Side chain replacements in a minibinder against RimM

A tyrosine on one strand of the ribosome maturation factor RimM, from Marinilabiliaceae, offers a binder both an aromatic face and a hydroxyl group. The surrounding site on this target combines nonpolar side chains, several glutamates and the start of the chain. All structures and changes in binding described here come from computation on predicted interfaces, not from measurement.

The target sequence is: MLLKENTVQIGFIQKTHGVKGELSLALMDGFYTEDMDWEFLLLDIDHGLVPFYVESYRVKSAQSMLVKLESIDSETKASGVCGTQVYVEKSEMEEEQEFTSNAFVGYKVYDKSKAFIGEIVEVQDISNNPLFVLDYEGKEILVPINPDFIKEVDASQSMLKVDLPDGLVDLYLDEDNDELDM

The starting minibinder, 73 residues long, is: SDRARLKEIIRELRVRERDPDLSVVGRSHVIFMIKQLEKLIDVVIVDWKGLRERFLNALPYVPESVKDLLFRN

Predicted structure:
Amino acid sequence: MLLKENTVQIGFIQKTHGVKGELSLALMDGFYTEDMDWEFLLLDIDHGLVPFYVESYRVKSAQSMLVKLESIDSETKASGVCGTQVYVEKSEMEEEQEFTSNAFVGYKVYDKSKAFIGEIVEVQDISNNPLFVLDYEGKEILVPINPDFIKEVDASQSMLKVDLPDGLVDLYLDEDNDELDM
Amino acid sequence: SDRARLKEIIRELRVRERDPDLSVVGRSHVIFMIKQLEKLIDVVIVDWKGLRERFLNALPYVPESVKDLLFRN
Repeated sequence: MLLKENTVQIGFIQKTHGVKGELSLALMDGFYTEDMDWEFLLLDIDHGLVPFYVESYRVKSAQSMLVKLESIDSETKASGVCGTQVYVEKSEMEEEQEFTSNAFVGYKVYDKSKAFIGEIVEVQDISNNPLFVLDYEGKEILVPINPDFIKEVDASQSMLKVDLPDGLVDLYLDEDNDELDM
Repeated sequence: SDRARLKEIIRELRVRERDPDLSVVGRSHVIFMIKQLEKLIDVVIVDWKGLRERFLNALPYVPESVKDLLFRN
């Protein structure tokens, strides 16, 4: 669900423009047309935020623009959204929304023998080689984010099962001992 | 595989998108789901819990087959 706590109001739909579904968007103080580069806008329709992709736009003033929204292609449809408040996600203002590897920080990771090998504390991507960084009793274990190694995801228990090459985990655990020997 | 699961959901949503009885609100939610899911096709591991939460408001407008795929464990 797109939650209002993760959004900011930028303005409202003021009126229709023309017969092909263009909408006049009036921006609130602090938002200016020169700063607009949003993929989609959230319209508050019946107390729900409804996402509409922006097909095109053109500037009318520093705080007013004409937008063409996907699925709104007639004056009748356009009139149906007049007066709605318009929001954007905070992530589109700062960084992209992620439904990827970083969502698994905090997951407990188990190998194919069901041994616990650590909790994911971060994701690193060094030279396009993404890795889960696990904390196991203060030791760092690096697990490649690779479909060959990732066997099961259990979101209800926040668990990840992996099938790593034999000895890989032992190598990381032995590195503390090897550091003493080296 | 997450890739195959995403592709099946997108295929069903593409059929739904062309339904003439779908409201403006419903069509916009369906299009949003399609475009958001298309961004994840090459992702190795997908946050299905986060996706289900993101699309909660869209669920009234999608087929049961899509809901079954989205909520599969």

The binder's second helix lies along the target strand that runs through Val50, Pro51, Phe52 and Tyr53. The binder's next loop reaches a patch around target Phe99 and Phe104, and its third helix meets target Met1 and Leu2. Each design makes one replacement in the current lead, the best design so far, and is compared with it.

What does F32V, in the second helix, do to the starting design? It is expected to reduce affinity, so Phe32 stays. The phenyl ring rests against target Leu2, Phe40, Pro51 and Tyr53, whereas valine picks up Phe52 but no longer reaches Leu2 or Phe40. Losses elsewhere include the hydrogen bond from binder Gln36 to target Tyr53. Valine is probably too short to span this nonpolar surface.

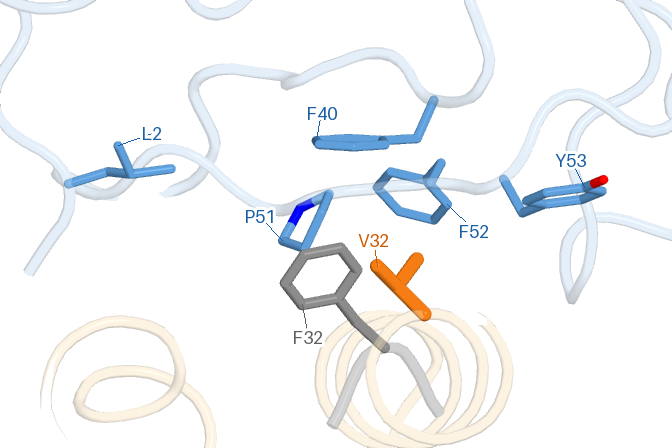
F32V, with the old side chain in gray, the new one in orange, and target Leu2, Phe40, Pro51, Phe52 and Tyr53 in blue. Throughout, dashed lines are the polar contacts of just the one model drawn; some don't hold up in repeat predictions, and the text doesn't count them.

How does Q36I fare, one turn along the same helix? It comes out behind in the prediction and is dropped. Binder Gln36 forms a hydrogen bond with target Tyr53, which an isoleucine side chain cannot do. That is a plausible cause, although the new complex is modelled too uncertainly for its contacts to be read.

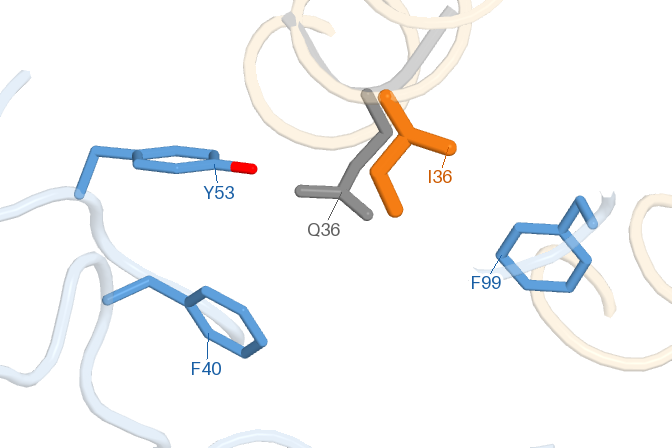
Q36I beside target Phe40, Tyr53 and Phe99.

What follows from D2S, in the binder's first helix? The design comes out ahead in the prediction and becomes the current lead. Neither aspartate nor serine keeps up any contact with the target. The binder's loop even gives up its contacts with target Thr100 and Ser101 and a backbone hydrogen bond to Phe99, so the interface does not explain the gain.

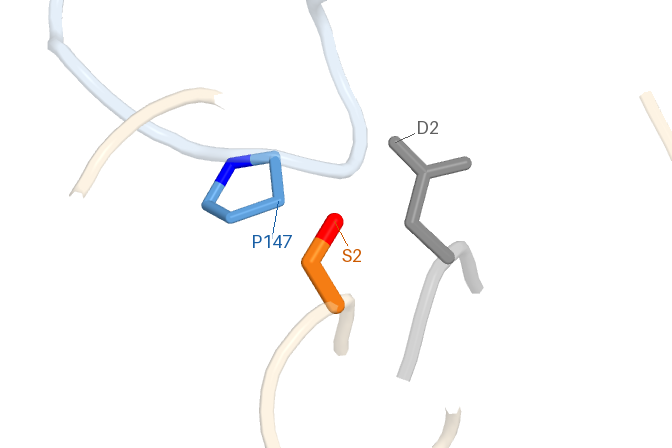
D2S, shown with target Pro147.

With Ser2 in place, what is the effect of H29F in the second helix? Predicted affinity is about the same, and His29 remains. Histidine and phenylalanine both lie against target Val50 and Pro51. A flat ring of roughly this size seems to serve equally well with or without polar nitrogens.

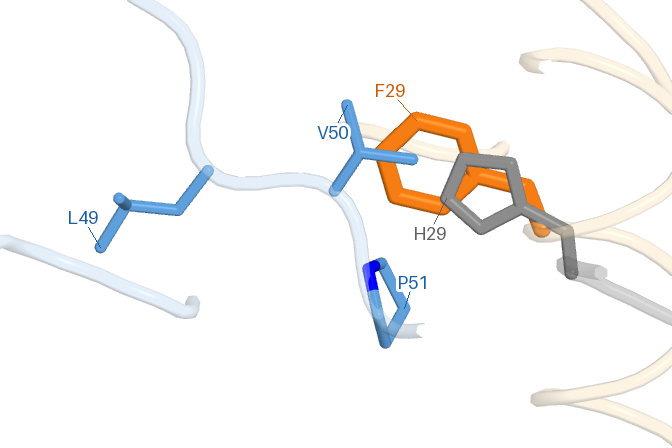
H29F next to target Leu49, Val50 and Pro51.

How does F32V behave in the binder that now carries Ser2? It comes out far behind in the prediction and is discarded. Valine keeps target Phe40 and Pro51 and adds Phe52, but loses Leu2 and Tyr53, and binder Gln36 again loses its hydrogen bond. In both backgrounds, valine covers only part of the surface that the ring spans.

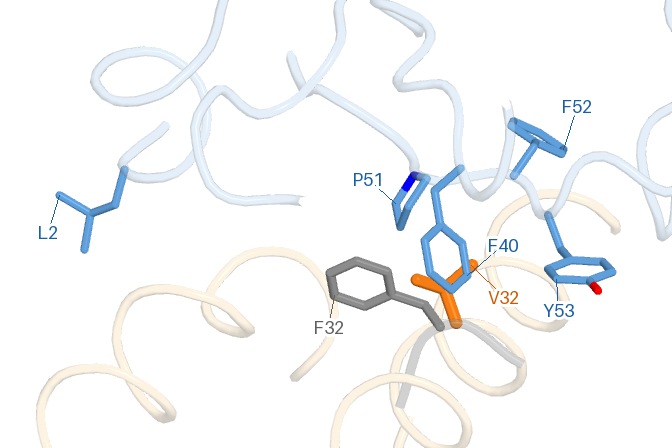
F32V in the Ser2 background, with target Leu2, Phe40, Pro51, Phe52 and Tyr53.

What happens when H29I puts a branched side chain in the second helix? The replacement is expected to reduce affinity and is not kept. Isoleucine holds target Val50 but lets go of Pro51, and binder Phe32 parts from target Leu2. Since phenylalanine is tolerated here, the likely difficulty is shape: a ring reaches the proline and this compact chain does not.

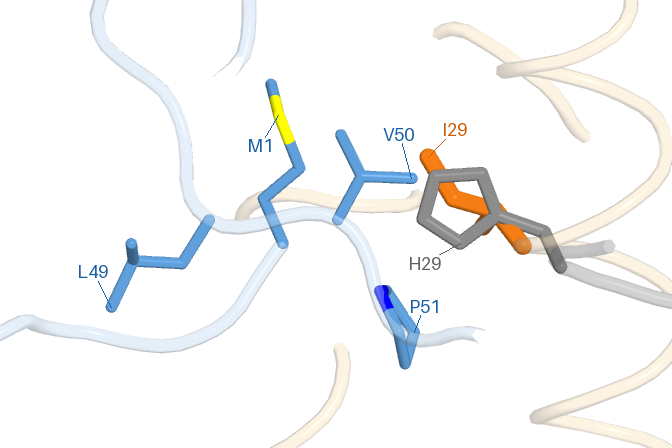
H29I among target Met1, Leu49, Val50 and Pro51.

And what of D47I, in the loop after the second helix? It is expected to reduce affinity sharply, so Asp47 stays. The aspartate sits against target Phe99 and Val153, while isoleucine only grazes Phe99, and binder His29 loses target Pro51. Nonpolar neighbors do not guarantee that a nonpolar replacement will fit. Aspartate often supports turns and may help to shape this loop.

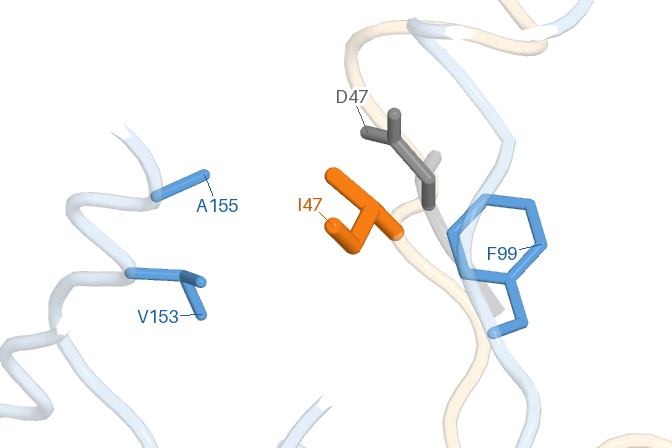
D47I with target Phe99, Val153 and Ala155.

What does F32M do, exchanging a ring in the second helix for a flexible chain? It falls far behind in the prediction, leaving the current lead unchanged. No reliable arrangement emerges to compare with the ring's contacts on target Leu2, Phe40, Pro51 and Tyr53. Taken with the valine designs, this suggests that the position needs a broad, rigid face as well as nonpolar character.

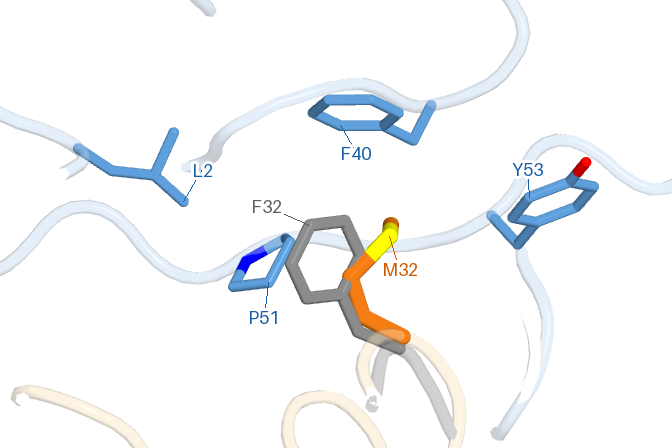
F32M with target Leu2, Phe40, Pro51 and Tyr53.

How does V24T, early in the second helix, compare? It comes out about level in the prediction, and Val24 is retained. Valine touches target Phe52 and Lys77, while threonine keeps Phe52 and trades Lys77 for Ser71. The two side chains have nearly the same shape, and this partly polar edge of the site appears to accept a hydroxyl.

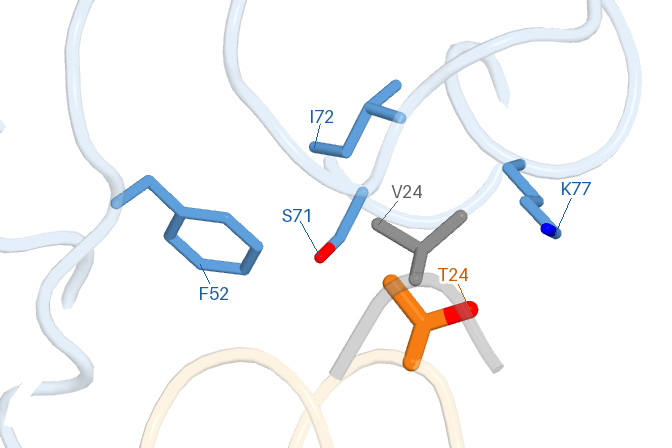
V24T near target Phe52, Ser71, Ile72 and Lys77.

What comes of N57D, in the third helix? This replacement is expected to enhance affinity and joins Ser2 in the current lead. Asparagine only brushes target Leu2 and Leu49, whereas aspartate settles against Met1. Backbone hydrogen bonds appear between binder Arg54 and target Met1 and between binder Val24 and target Ser71. The negative charge may suit the amino terminus of the target as modelled. The gains apparently outweigh two costs: binder Phe32 loses target Leu2, and binder Arg27 approaches the similarly charged target Lys77.

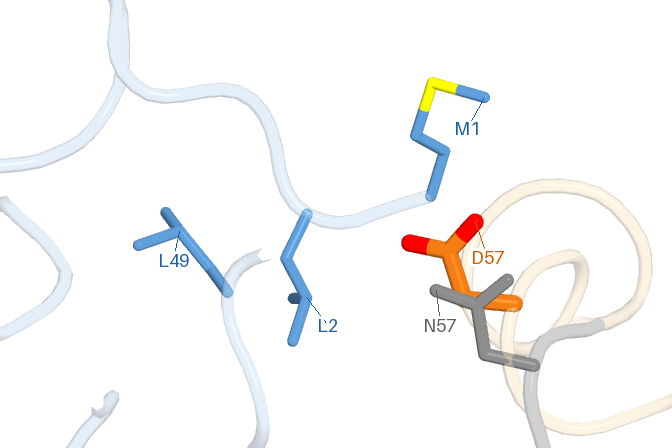
N57D alongside target Met1, Leu2 and Leu49.

What if D57I makes that same position nonpolar? The design comes out far behind in the prediction, so Asp57 stays. Isoleucine leaves target Met1 and only skims Gly48 and Leu49, and the bond from binder Val24 to target Ser71 disappears. New contacts elsewhere, including a salt bridge from binder Lys49 to target Asp154, do not compensate. The result fits a preference for an acidic group near the target's terminus.

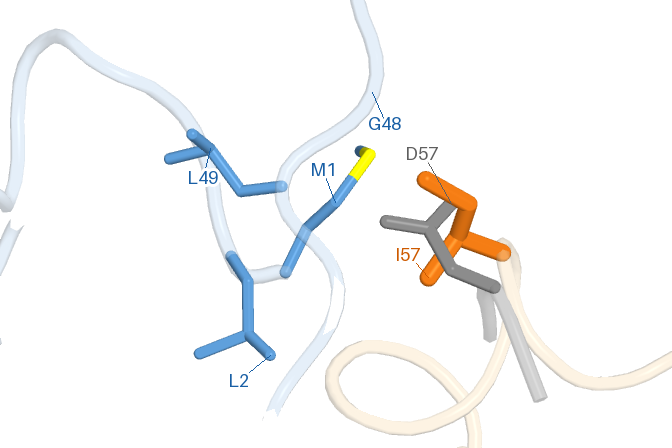
D57I with target Met1, Leu2, Gly48 and Leu49.

How does the binder respond to I45V in its loop? Predicted affinity is essentially unchanged, and the isoleucine is kept. It touches target Phe104, Phe132, Ile145, Ile150 and Val153, yet valine has no lasting contact at all, and binder Val44 also loses target Asn146. This patch may contribute less than its close packing suggests.

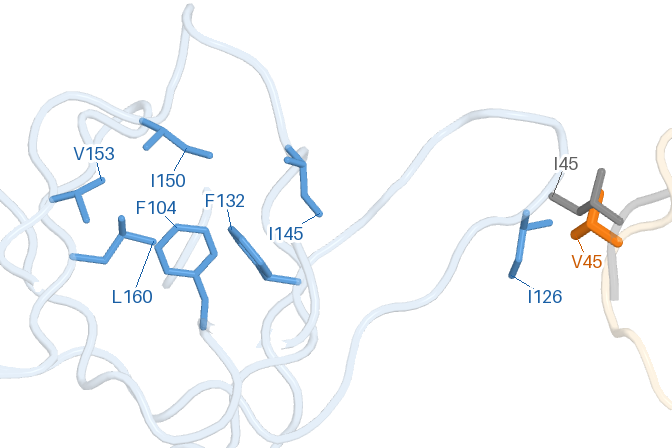
I45V with target residues including Phe104, Phe132, Ile145, Ile150 and Val153.

Back in the second helix, what is the result of H29W? It comes out ahead in the prediction, and the current lead now carries Ser2, Trp29 and Asp57. Tryptophan preserves histidine's contacts with target Val50 and Pro51 and extends to Leu2, although the salt bridge from binder Lys35 to target Glu70 is lost. With phenylalanine neutral and isoleucine unfavorable, the benefit probably comes from a larger flat ring that links the target's strand to the start of its chain.

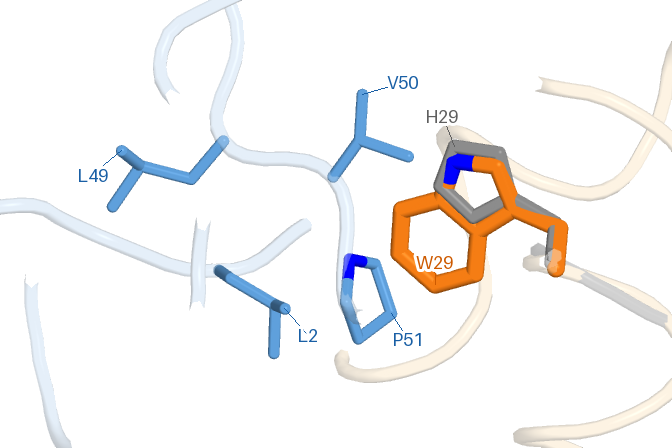
H29W beside target Leu2, Leu49, Val50 and Pro51.

What does V24W do, bringing the same side chain to an earlier turn? It is expected to reduce affinity greatly and is set aside. Tryptophan keeps valine's contacts with target Phe52, Ile72 and Lys77 and adds target Ile45 and Val81, and the salt bridge from binder Lys35 returns. However, the backbone hydrogen bond to target Ser71 goes, and binder Val25 loses target Ile45. Given that threonine is tolerated, the bulk probably disturbs how the helix sits.

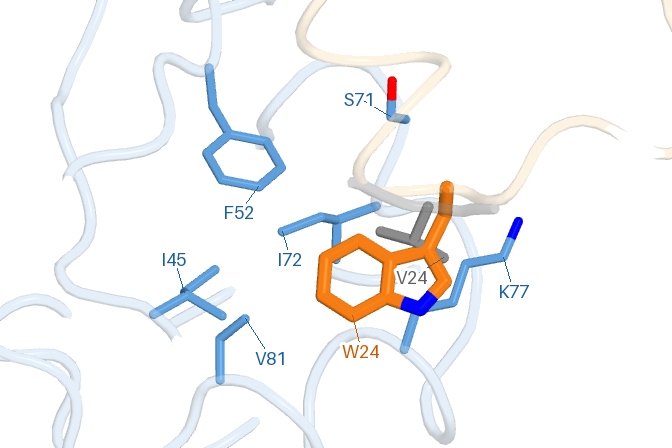
V24W with target Ile45, Phe52, Ser71, Ile72, Lys77 and Val81, the old binder laid onto the new pose.

Where does Q36F, later in the second helix, place the design? It lands far behind in the prediction, so Gln36 remains. Phenylalanine exchanges the hydrogen bond with target Tyr53 for contact with Phe99, and binder Val24 loses target Ser71 and Ile72. Links gained from binder Lys35 to target Glu70 and from binder Lys49 to target Ser156 do not make up the difference. Both nonpolar replacements at position 36 do worse, which points to a need for the hydrogen bond.

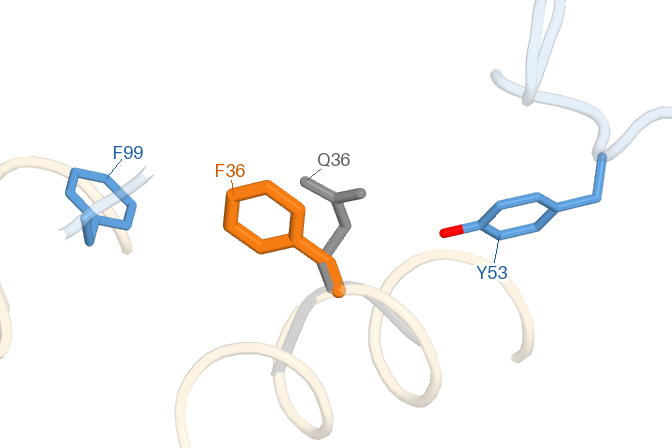
Q36F with target Tyr53 and Phe99, the old binder superimposed on the new pose.

What difference does E53W make in the third helix? The prediction is roughly a tie, and Glu53 stays. Both residues form a backbone hydrogen bond with the backbone of target Met1, which requires no particular side chain. Tryptophan also leans on Met1 and the binder shifts position, with no clear net benefit.

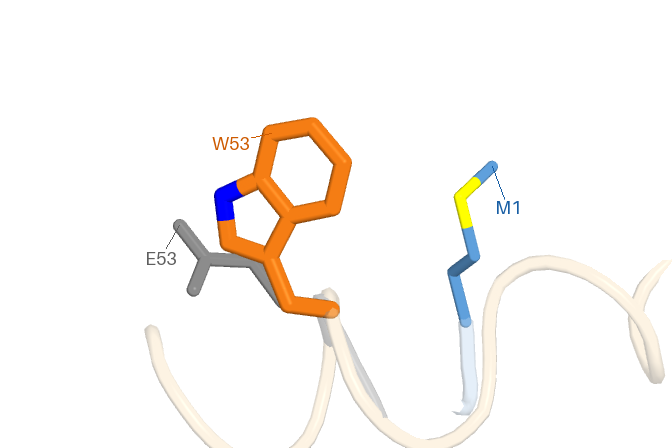
E53W at target Met1, with the old binder overlaid on the new pose.

How does F55E, also in the third helix, turn out? It is expected to reduce affinity substantially and is not adopted. Binder Phe55 has only glancing contact with target Met1, and the glutamate design cannot be placed with confidence, so contacts do not explain the loss. The ring may support the binder's own fold in a way that a charged group cannot.

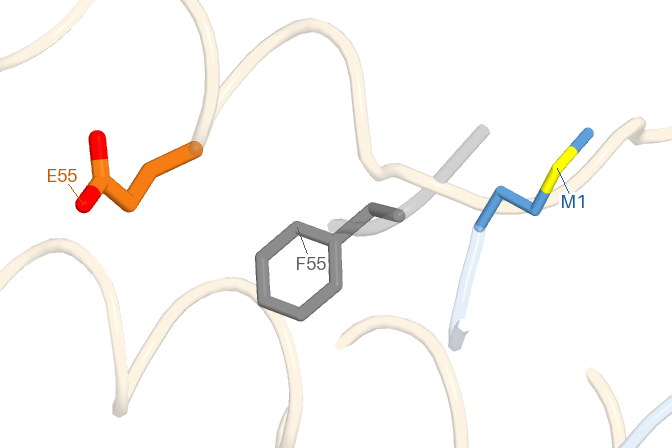
F55E near target Met1, with the variant laid onto the earlier design's pose.

The best design overall combines D2S, H29W and N57D. It comes out far ahead of the start in the prediction, and its interface is modelled with confidence.

Its sequence is: SSRARLKEIIRELRVRERDPDLSVVGRSWVIFMIKQLEKLIDVVIVDWKGLRERFLDALPYVPESVKDLLFRN

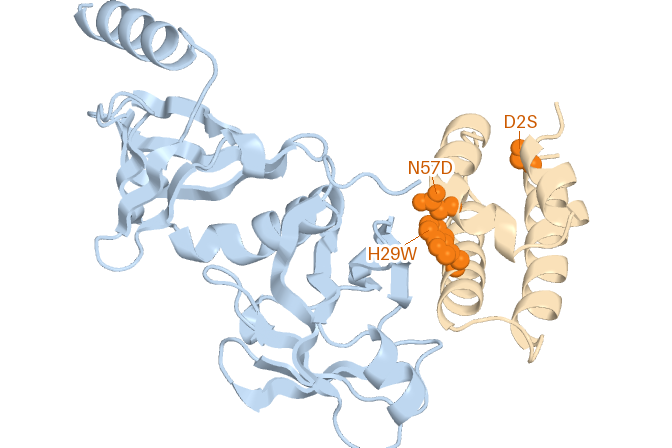
The whole final complex, with the target in pale blue, the binder in pale orange and the side chains that differ from the start as orange spheres.

Against RimM, the predictions favor an interface carried by the binder's second and third helices. The second does best with a large aromatic ring at position 29, over target Leu2, Val50 and Pro51, phenylalanine at 32, against Phe40, Pro51 and Tyr53, and glutamine at 36, hydrogen bonded to Tyr53. Position 24 suits a small branched residue, valine or threonine, beside target Phe52. In supporting contacts that these designs do not vary, binder Val25 meets target Ile45 and Val50, binder Ser28 bonds to the backbone of target Pro51, and binder Lys39 pairs with target Glu39.

On the third helix, the predictions favor aspartate at 57 against target Met1, accompanied by backbone hydrogen bonds from binder positions 53 and 54 and a salt bridge from Arg54 to target Glu89. Outside the final contact surface, they prefer the binder's Ser2, Asp47 and Phe55, for reasons that remain uncertain. They weigh against valine or methionine at 32, nonpolar residues at 36, a bulky ring at 24, glutamate at 55, and isoleucine at 29, 47 or 57.